# Mutating a minibinder against a Bradyrhizobium PAS domain-containing protein

The target is a PAS domain-containing protein from Bradyrhizobium.

Target sequence: MQNELHKASVWILGKWLGRIIRYDDRADARTDLAEFGAFEANLAEVTVVDHGADFLISRWGAEIGMLCGGNQRNRRLSELPRPSRGQLRRICVRAMMSRAPAAENAVWAVRGGIWECVMLALPAAGNEDGVSHLLIALLFAPHPLFTDPFQPEDAARAIATPSIDS

Starting minibinder: MSEEEKSQRLIDEFLRAVEEALEAIAENAKRRKTEEEKNRYVSKMLKHVYSLAYFPPDLADEVYALIEKV

Co-folded model of the target and the binder:
């Protein structure tokens, strides 16, 4: 399960790299996520606000909303429920400061279920003064310690992409 | 297609994306007007490629091999 989430995150990194090269950090690149295919539903986008102290959500992918209480567009990361607000803020700060991708594995308890999550923060736009926008990928699987081994729907949903086929 | 085959396809597509990005960097560099602009562009864009050698580190050798090839 974690190996599949890792490989999905690696694939997303390849698409991120192509995007960065093609758009050279231009602002208009932030609105077109088609190259991410079905993973677009697992993407959020944030704008850095308050000089890096917080992040304003400008996009909240449909898969993320389904698992995390609906569309959080126009909220700040600091307004999200714990523990996700601290986890997401931390990877965004790390990616912003390093100007490079940052990732963490996490466990999310959502609606009584336990989910493994690979969280990936990607600098998406900026200038000499710093990163101004980030993409966040959230990839989910049922947690192995709390998941009945025979739950194929949940396992398939955890990979969260219909575009992974031949 | 097995889950292992689907997983390998994701990695293969990643490595192809890195190779394509390096080719695009080289092609885009040709459009710069001065050597200083060319060097600045290449240096800026290669930092993004090198960041992938440190994350994900399990693919670093493959990424470095692509950089040396292109």

Every structure and outcome here comes from prediction rather than measurement.

## Round 1: E35P

What E35P does to predicted binding is leave it about where it is. Binder position 35 lies in helix 2, and neither glutamate nor proline keeps any contact with the target from there. Proline can disrupt a helix, but it appears tolerated at this spot. The starting sequence remains the working design.

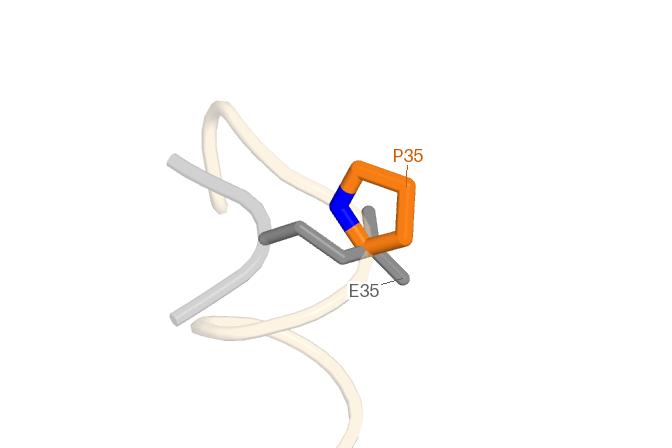
Binder mutation E35P, with the old side chain in gray and the new one in orange; target residues, blue in these close-ups, are too distant to be drawn here. Throughout, dashed lines are the polar contacts of just the one model drawn; only those that persist from model to model count as bonds in the text.

## Round 2: K6R

The K6R variant, set against the working design, is predicted to bind about equally well. The swap preserves a long, positively charged side chain near the start of binder helix 1. Neither residue settles against the target, so the broader head group of arginine has no evident partner. The binder keeps K6.

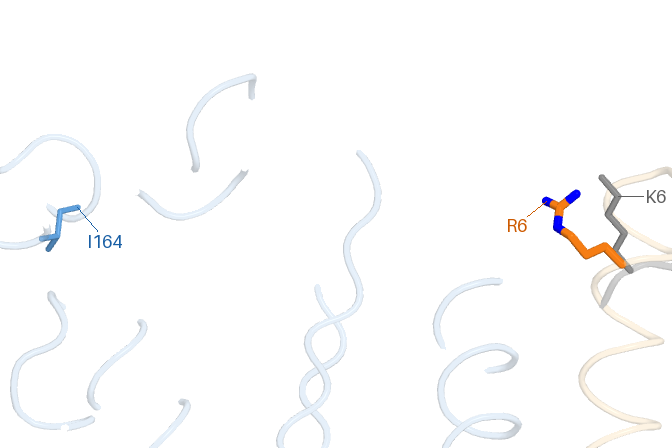
Binder mutation K6R, shown with target I164.

## Round 3: F55L

In the calculations, F55L strengthens binding. At the end of binder helix 2, F55 rests against L13, A103 and L120 of the target, whereas the smaller leucine lies against target V10.

The change spreads to its neighbors. Binder S51 now meets target A100, and binder Y54 hydrogen-bonds to target S9 and leans on target L13. In exchange, binder L52 loses target L17, binder P56 loses target V10, and the hydrogen bond from binder D58 to target H6 goes. Removing the ring may let this end of the binder seat more comfortably, though no single contact can be credited. F55L enters the working design.

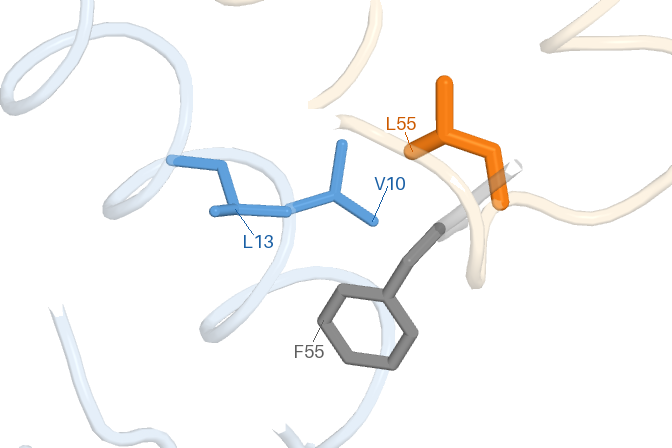
Binder mutation F55L beside target V10 and L13, with the old binder laid onto the new pose.

## Round 4: R31K

The expected consequence of R31K is essentially unchanged binding. This position in binder helix 1 has no lasting contact with the target as either arginine or lysine, and the positive charge is conserved. The mutation is not carried forward.

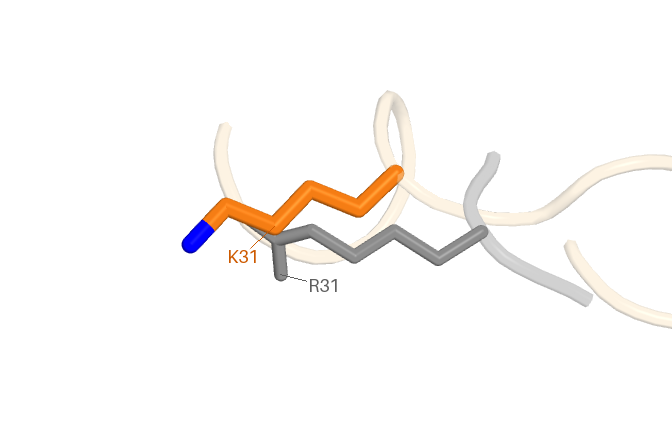
Binder mutation R31K, with no target residue near enough to be drawn.

## Round 5: P56A

Applied to the working design, P56A is predicted to favor binding. Binder P56, in the loop after helix 2, has had no stable hold on the target since F55L, and alanine only grazes target H6 and V10.

The larger differences lie nearby. Binder L52 recovers target L17, and binder L55 settles against target L13 and P101, while binder S51 and Y54 give up the contacts they gained in round 3. Proline restricts the backbone, so a plausible reading is that alanine frees the end of the helix to fit its leucines against this nonpolar surface. The working design now carries F55L/P56A.

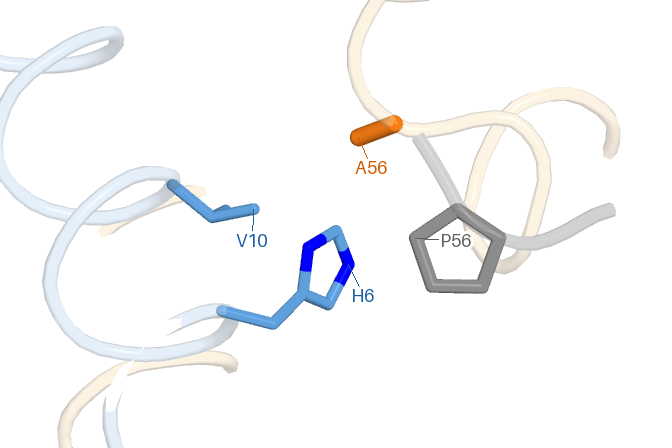
Binder mutation P56A beside target H6 and V10, with the old binder laid onto the new pose.

## Round 6: K44R

In silico, K44R should make little difference to affinity. K44, in binder helix 2, forms a salt bridge with target D24, and arginine forms the same bridge. The aspartate seems equally well served by either positive group, and the binder retains lysine.

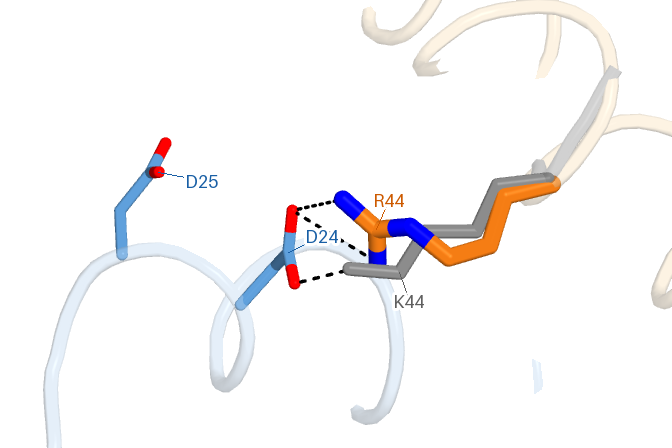
Binder mutation K44R, shown with target D24 and D25.

## Round 7: A21E

What A21E does to modelled binding is weaken it. A21, in binder helix 1, sets its methyl group against target L17. Glutamate keeps that contact and extends to target G18 and I21.

Touching more of the target does not help here. The leucine and isoleucine offer a carboxylate no polar partner, so the likely cost is stripping water from a charged group, perhaps with some crowding as well. Alanine stays.

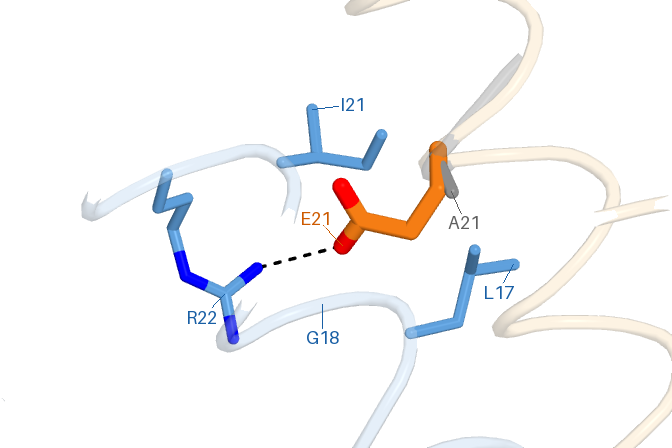
Binder mutation A21E, shown with target L17, G18, I21 and R22.

## Round 8: S51H

The S51H variant is computed to be roughly as good a binder as the working design. Serine, in binder helix 2, only brushes target W16, A100 and P101. Histidine lies against target A100 and P101 and hydrogen-bonds to the backbone of that proline. These look like useful additions, and the contacts do not explain why they bring no gain. The working design keeps S51.

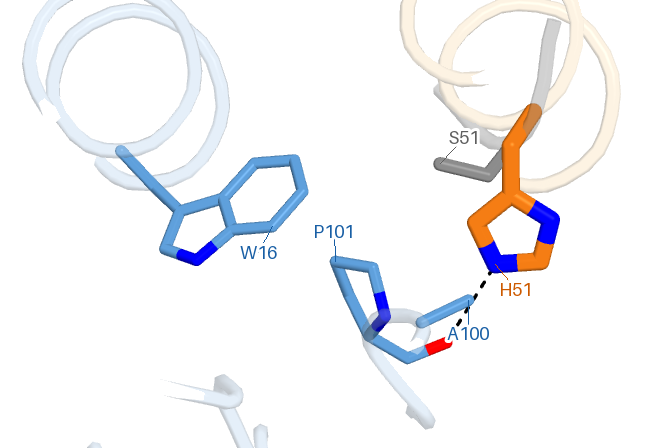
Binder mutation S51H, shown with target W16, A100 and P101.

## Round 9: L10V

The calculations have L10V weakening binding sharply. From binder helix 1, L10 reaches both K7 and W11 of the target. Valine keeps only the lysine contact, and the neighboring binder I11 loses its own contact with target K7.

Valine is still hydrophobic, but it is shorter and branches next to the backbone, which also suits a helix less well. Its failure to reach the tryptophan ring probably accounts for much of the loss. The mutation is dropped.

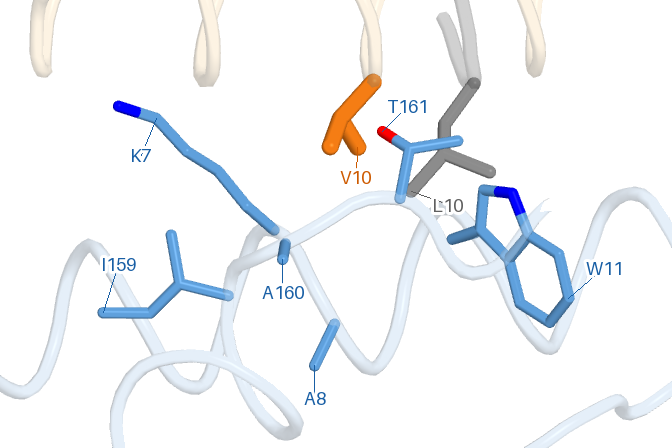
Binder mutation L10V, shown with target residues including K7, A8 and W11.

## Round 10: F14L

The predicted consequence of F14L is far weaker binding. F14, in binder helix 1, lies across target V10 and G14. With leucine there, the binder cannot be placed reliably on the target, so there are no new contacts to interpret.

A glycine leaves a shallow hollow on a helix face, and a flat aromatic ring may fill the one at target G14 in a way leucine cannot. That inference rests on the phenylalanine structure alone. The binder keeps F14.

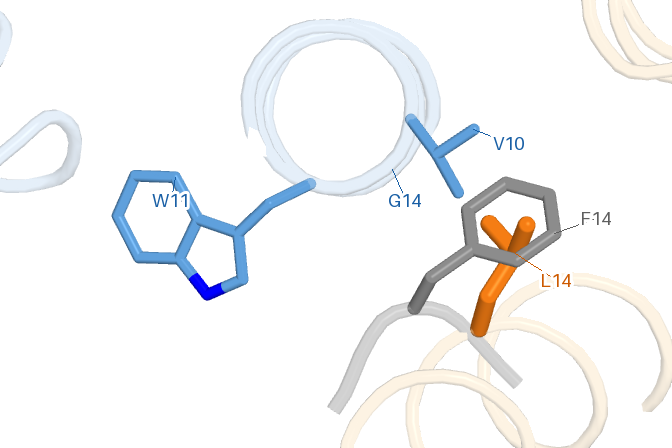
Binder mutation F14L, shown with target V10, W11 and G14.

## Round 11: A21G

Applied to the working design, A21G is about neutral for predicted binding. Without its methyl group, binder position 21 loses target L17 and only skims target I21. Read alongside A21E, this suggests that the alanine contact matters less than keeping a large, charged group away from this patch. A21 remains in the working design.

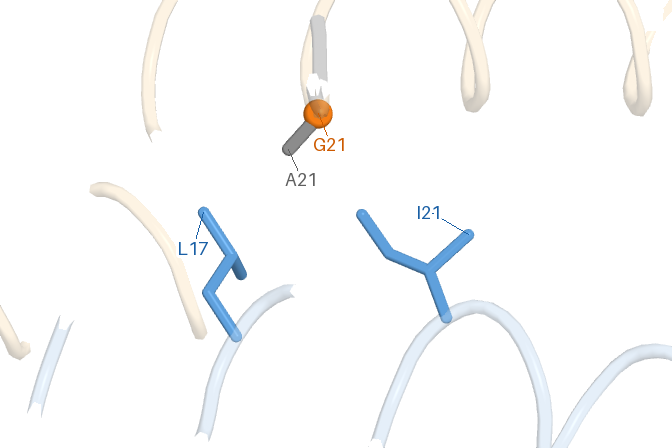
Binder mutation A21G, shown with target L17 and I21.

## Round 12: D58E

In silico, D58E should leave affinity much the same. In the current working design, the binder's loop residue D58 is again hydrogen-bonded to target H6 and also rests against it. The longer glutamate preserves the hydrogen bond but not the packing, and binder L59 slips off target V10. The loop appears to accommodate either acid, and aspartate is retained.

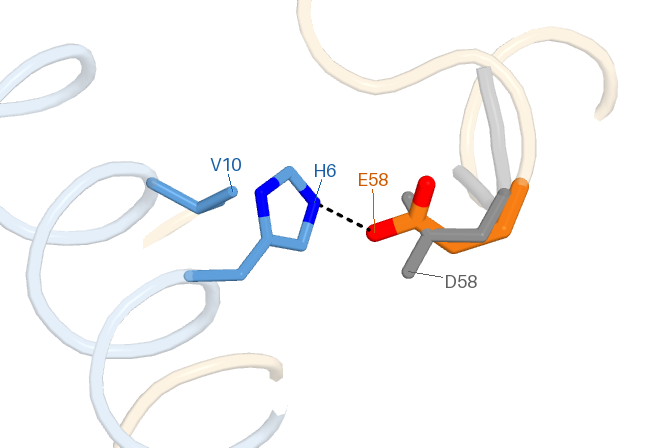
Binder mutation D58E, shown with target H6 and V10.

## Round 13: L55A/E68G

Together, L55A/E68G are predicted to strengthen binding. At binder position 55, alanine keeps the contact with target L13 and gives up target P101. Position 68, in binder helix 3, has no persistent contact with the target before or after.

Elsewhere, binder F14 gains target L13, binder S51 and Y54 both meet target A100, and binder H48 loses target W16. A smaller residue at 55 may let the surrounding side chains approach more closely. However, the mutations arrive together, and an indirect effect of E68G on charge or flexibility cannot be excluded. Both join the working design.

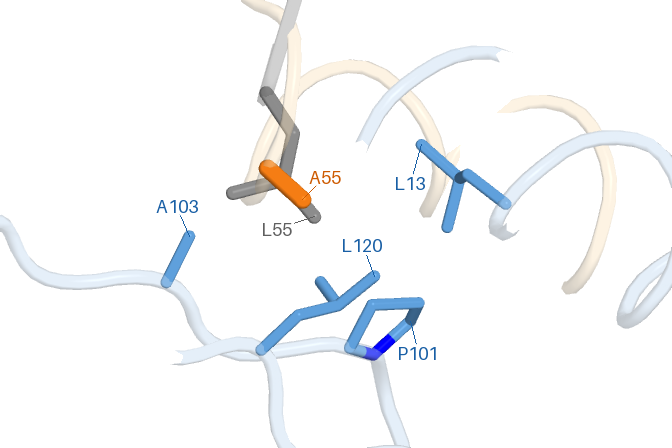
Binder mutation L55A, shown with target L13, P101, A103 and L120.

## Round 14: A55F

What A55F does to computed binding is weaken it. Alanine at binder position 55 touches target L13, while the restored phenylalanine spreads over target S9, L13, A103 and L120. Binder H48 regains target W16, and binder R32 forms a salt bridge with target D24.

The losses fall along the early part of binder helix 1: S7 loses its hydrogen bond to target E4, I11 leaves target V10, and E13 no longer lies against target W11. The ring may win its local contacts by shifting the binder at the expense of that helix. This agrees with round 3, where phenylalanine also fares worse than a smaller residue, although it does not separate L55A from E68G. The binder keeps A55.

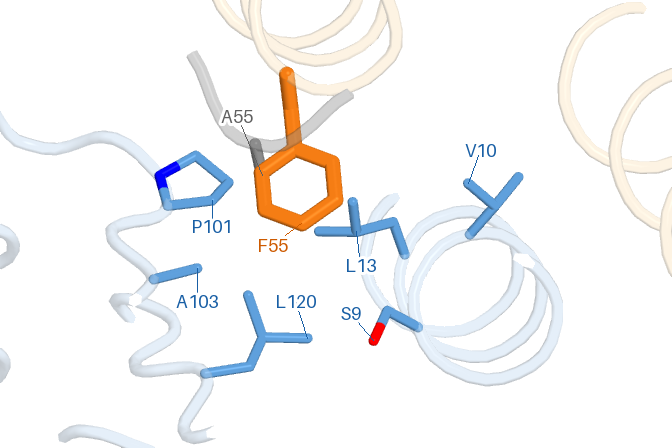
Binder mutation A55F, shown with target S9, V10, L13, P101, A103 and L120.

## Round 15: L10K

Set against the working design, the L10K variant is predicted to be a comparable binder. Lysine at binder position 10 preserves leucine's contacts with target K7 and W11 and adds target A8 and F39.

Its long methylene chain can presumably stand in for leucine against the tryptophan. Given the result with valine, reach seems to matter more here than a wholly nonpolar side chain. With no clear gain, L10 stays.

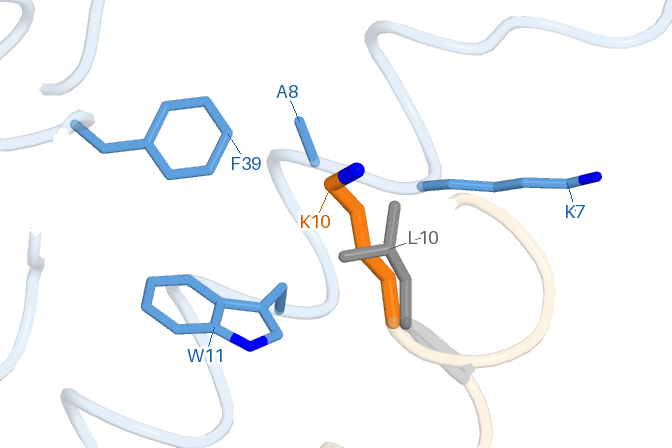
Binder mutation L10K, shown with target K7, A8, W11 and F39.

## Round 16: I11P

In the calculations, I11P weakens binding. I11, in binder helix 1, lies against target K7 and V10, and proline holds only the lysine. Binder S7 also stops packing against target K7, and binder Y54 leaves target A100.

Proline lacks the backbone NH that a helix needs, so it probably distorts this contact-bearing stretch as well as removing hydrophobic surface. The mutation is not kept.

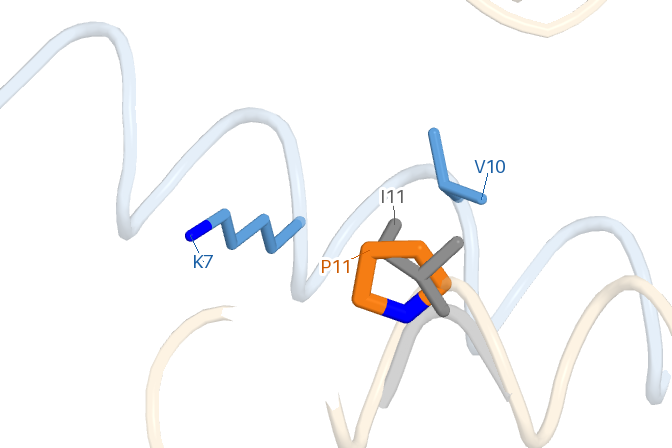
Binder mutation I11P, shown with target K7 and V10.

## The final design

The best design overall is the one from round 13, which differs from the start by F55A/P56A/E68G. It is predicted to bind far better than the starting minibinder, and its interface is modelled with confidence.

Final sequence: MSEEEKSQRLIDEFLRAVEEALEAIAENAKRRKTEEEKNRYVSKMLKHVYSLAYAAPDLADEVYALIGKV

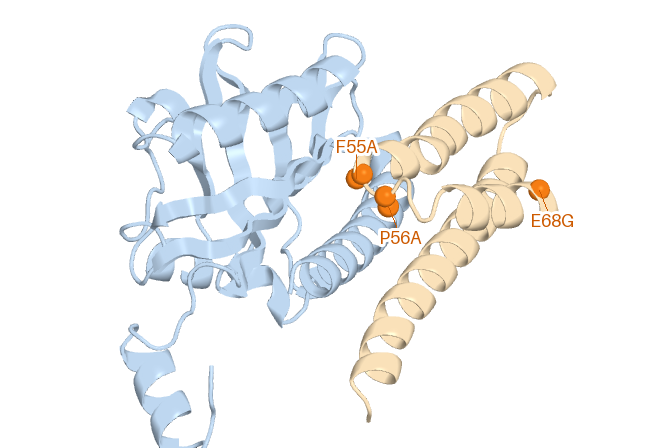
The final complex, with the target in pale blue, the binder in pale orange and the side chains changed by F55A/P56A/E68G as orange spheres.

## What this target wants from a binder

The predictions favor a binder that lays helices 1 and 2 along the target's helical stretch from E4 to D24. The most sensitive positions tested are in binder helix 1. Position 14 does best with its aromatic ring over target V10, L13 and G14. Position 10 appears to need enough length to reach target W11, as leucine and lysine have, and position 11 suits a hydrophobic residue against target K7 and V10.

Binder I25, M45, H48, V49 and L52 cover the target's nonpolar surface from L13 to I21, though none is varied here. Among the polar contacts, either lysine or arginine serves at binder position 44 opposite target D24, and either acid at binder position 58 opposite target H6. Where binder helix 2 ends, the predictions favor small side chains, with alanine at both 55 and 56. Binder position 21 likewise accepts alanine or glycine.

The predictions argue against valine at binder position 10, proline at 11, leucine at 14, glutamate at 21 and phenylalanine at 55. The last two touch more of the target than alanine does and still fare worse, so a side chain is best judged by its chemistry and by how the whole binder sits around it.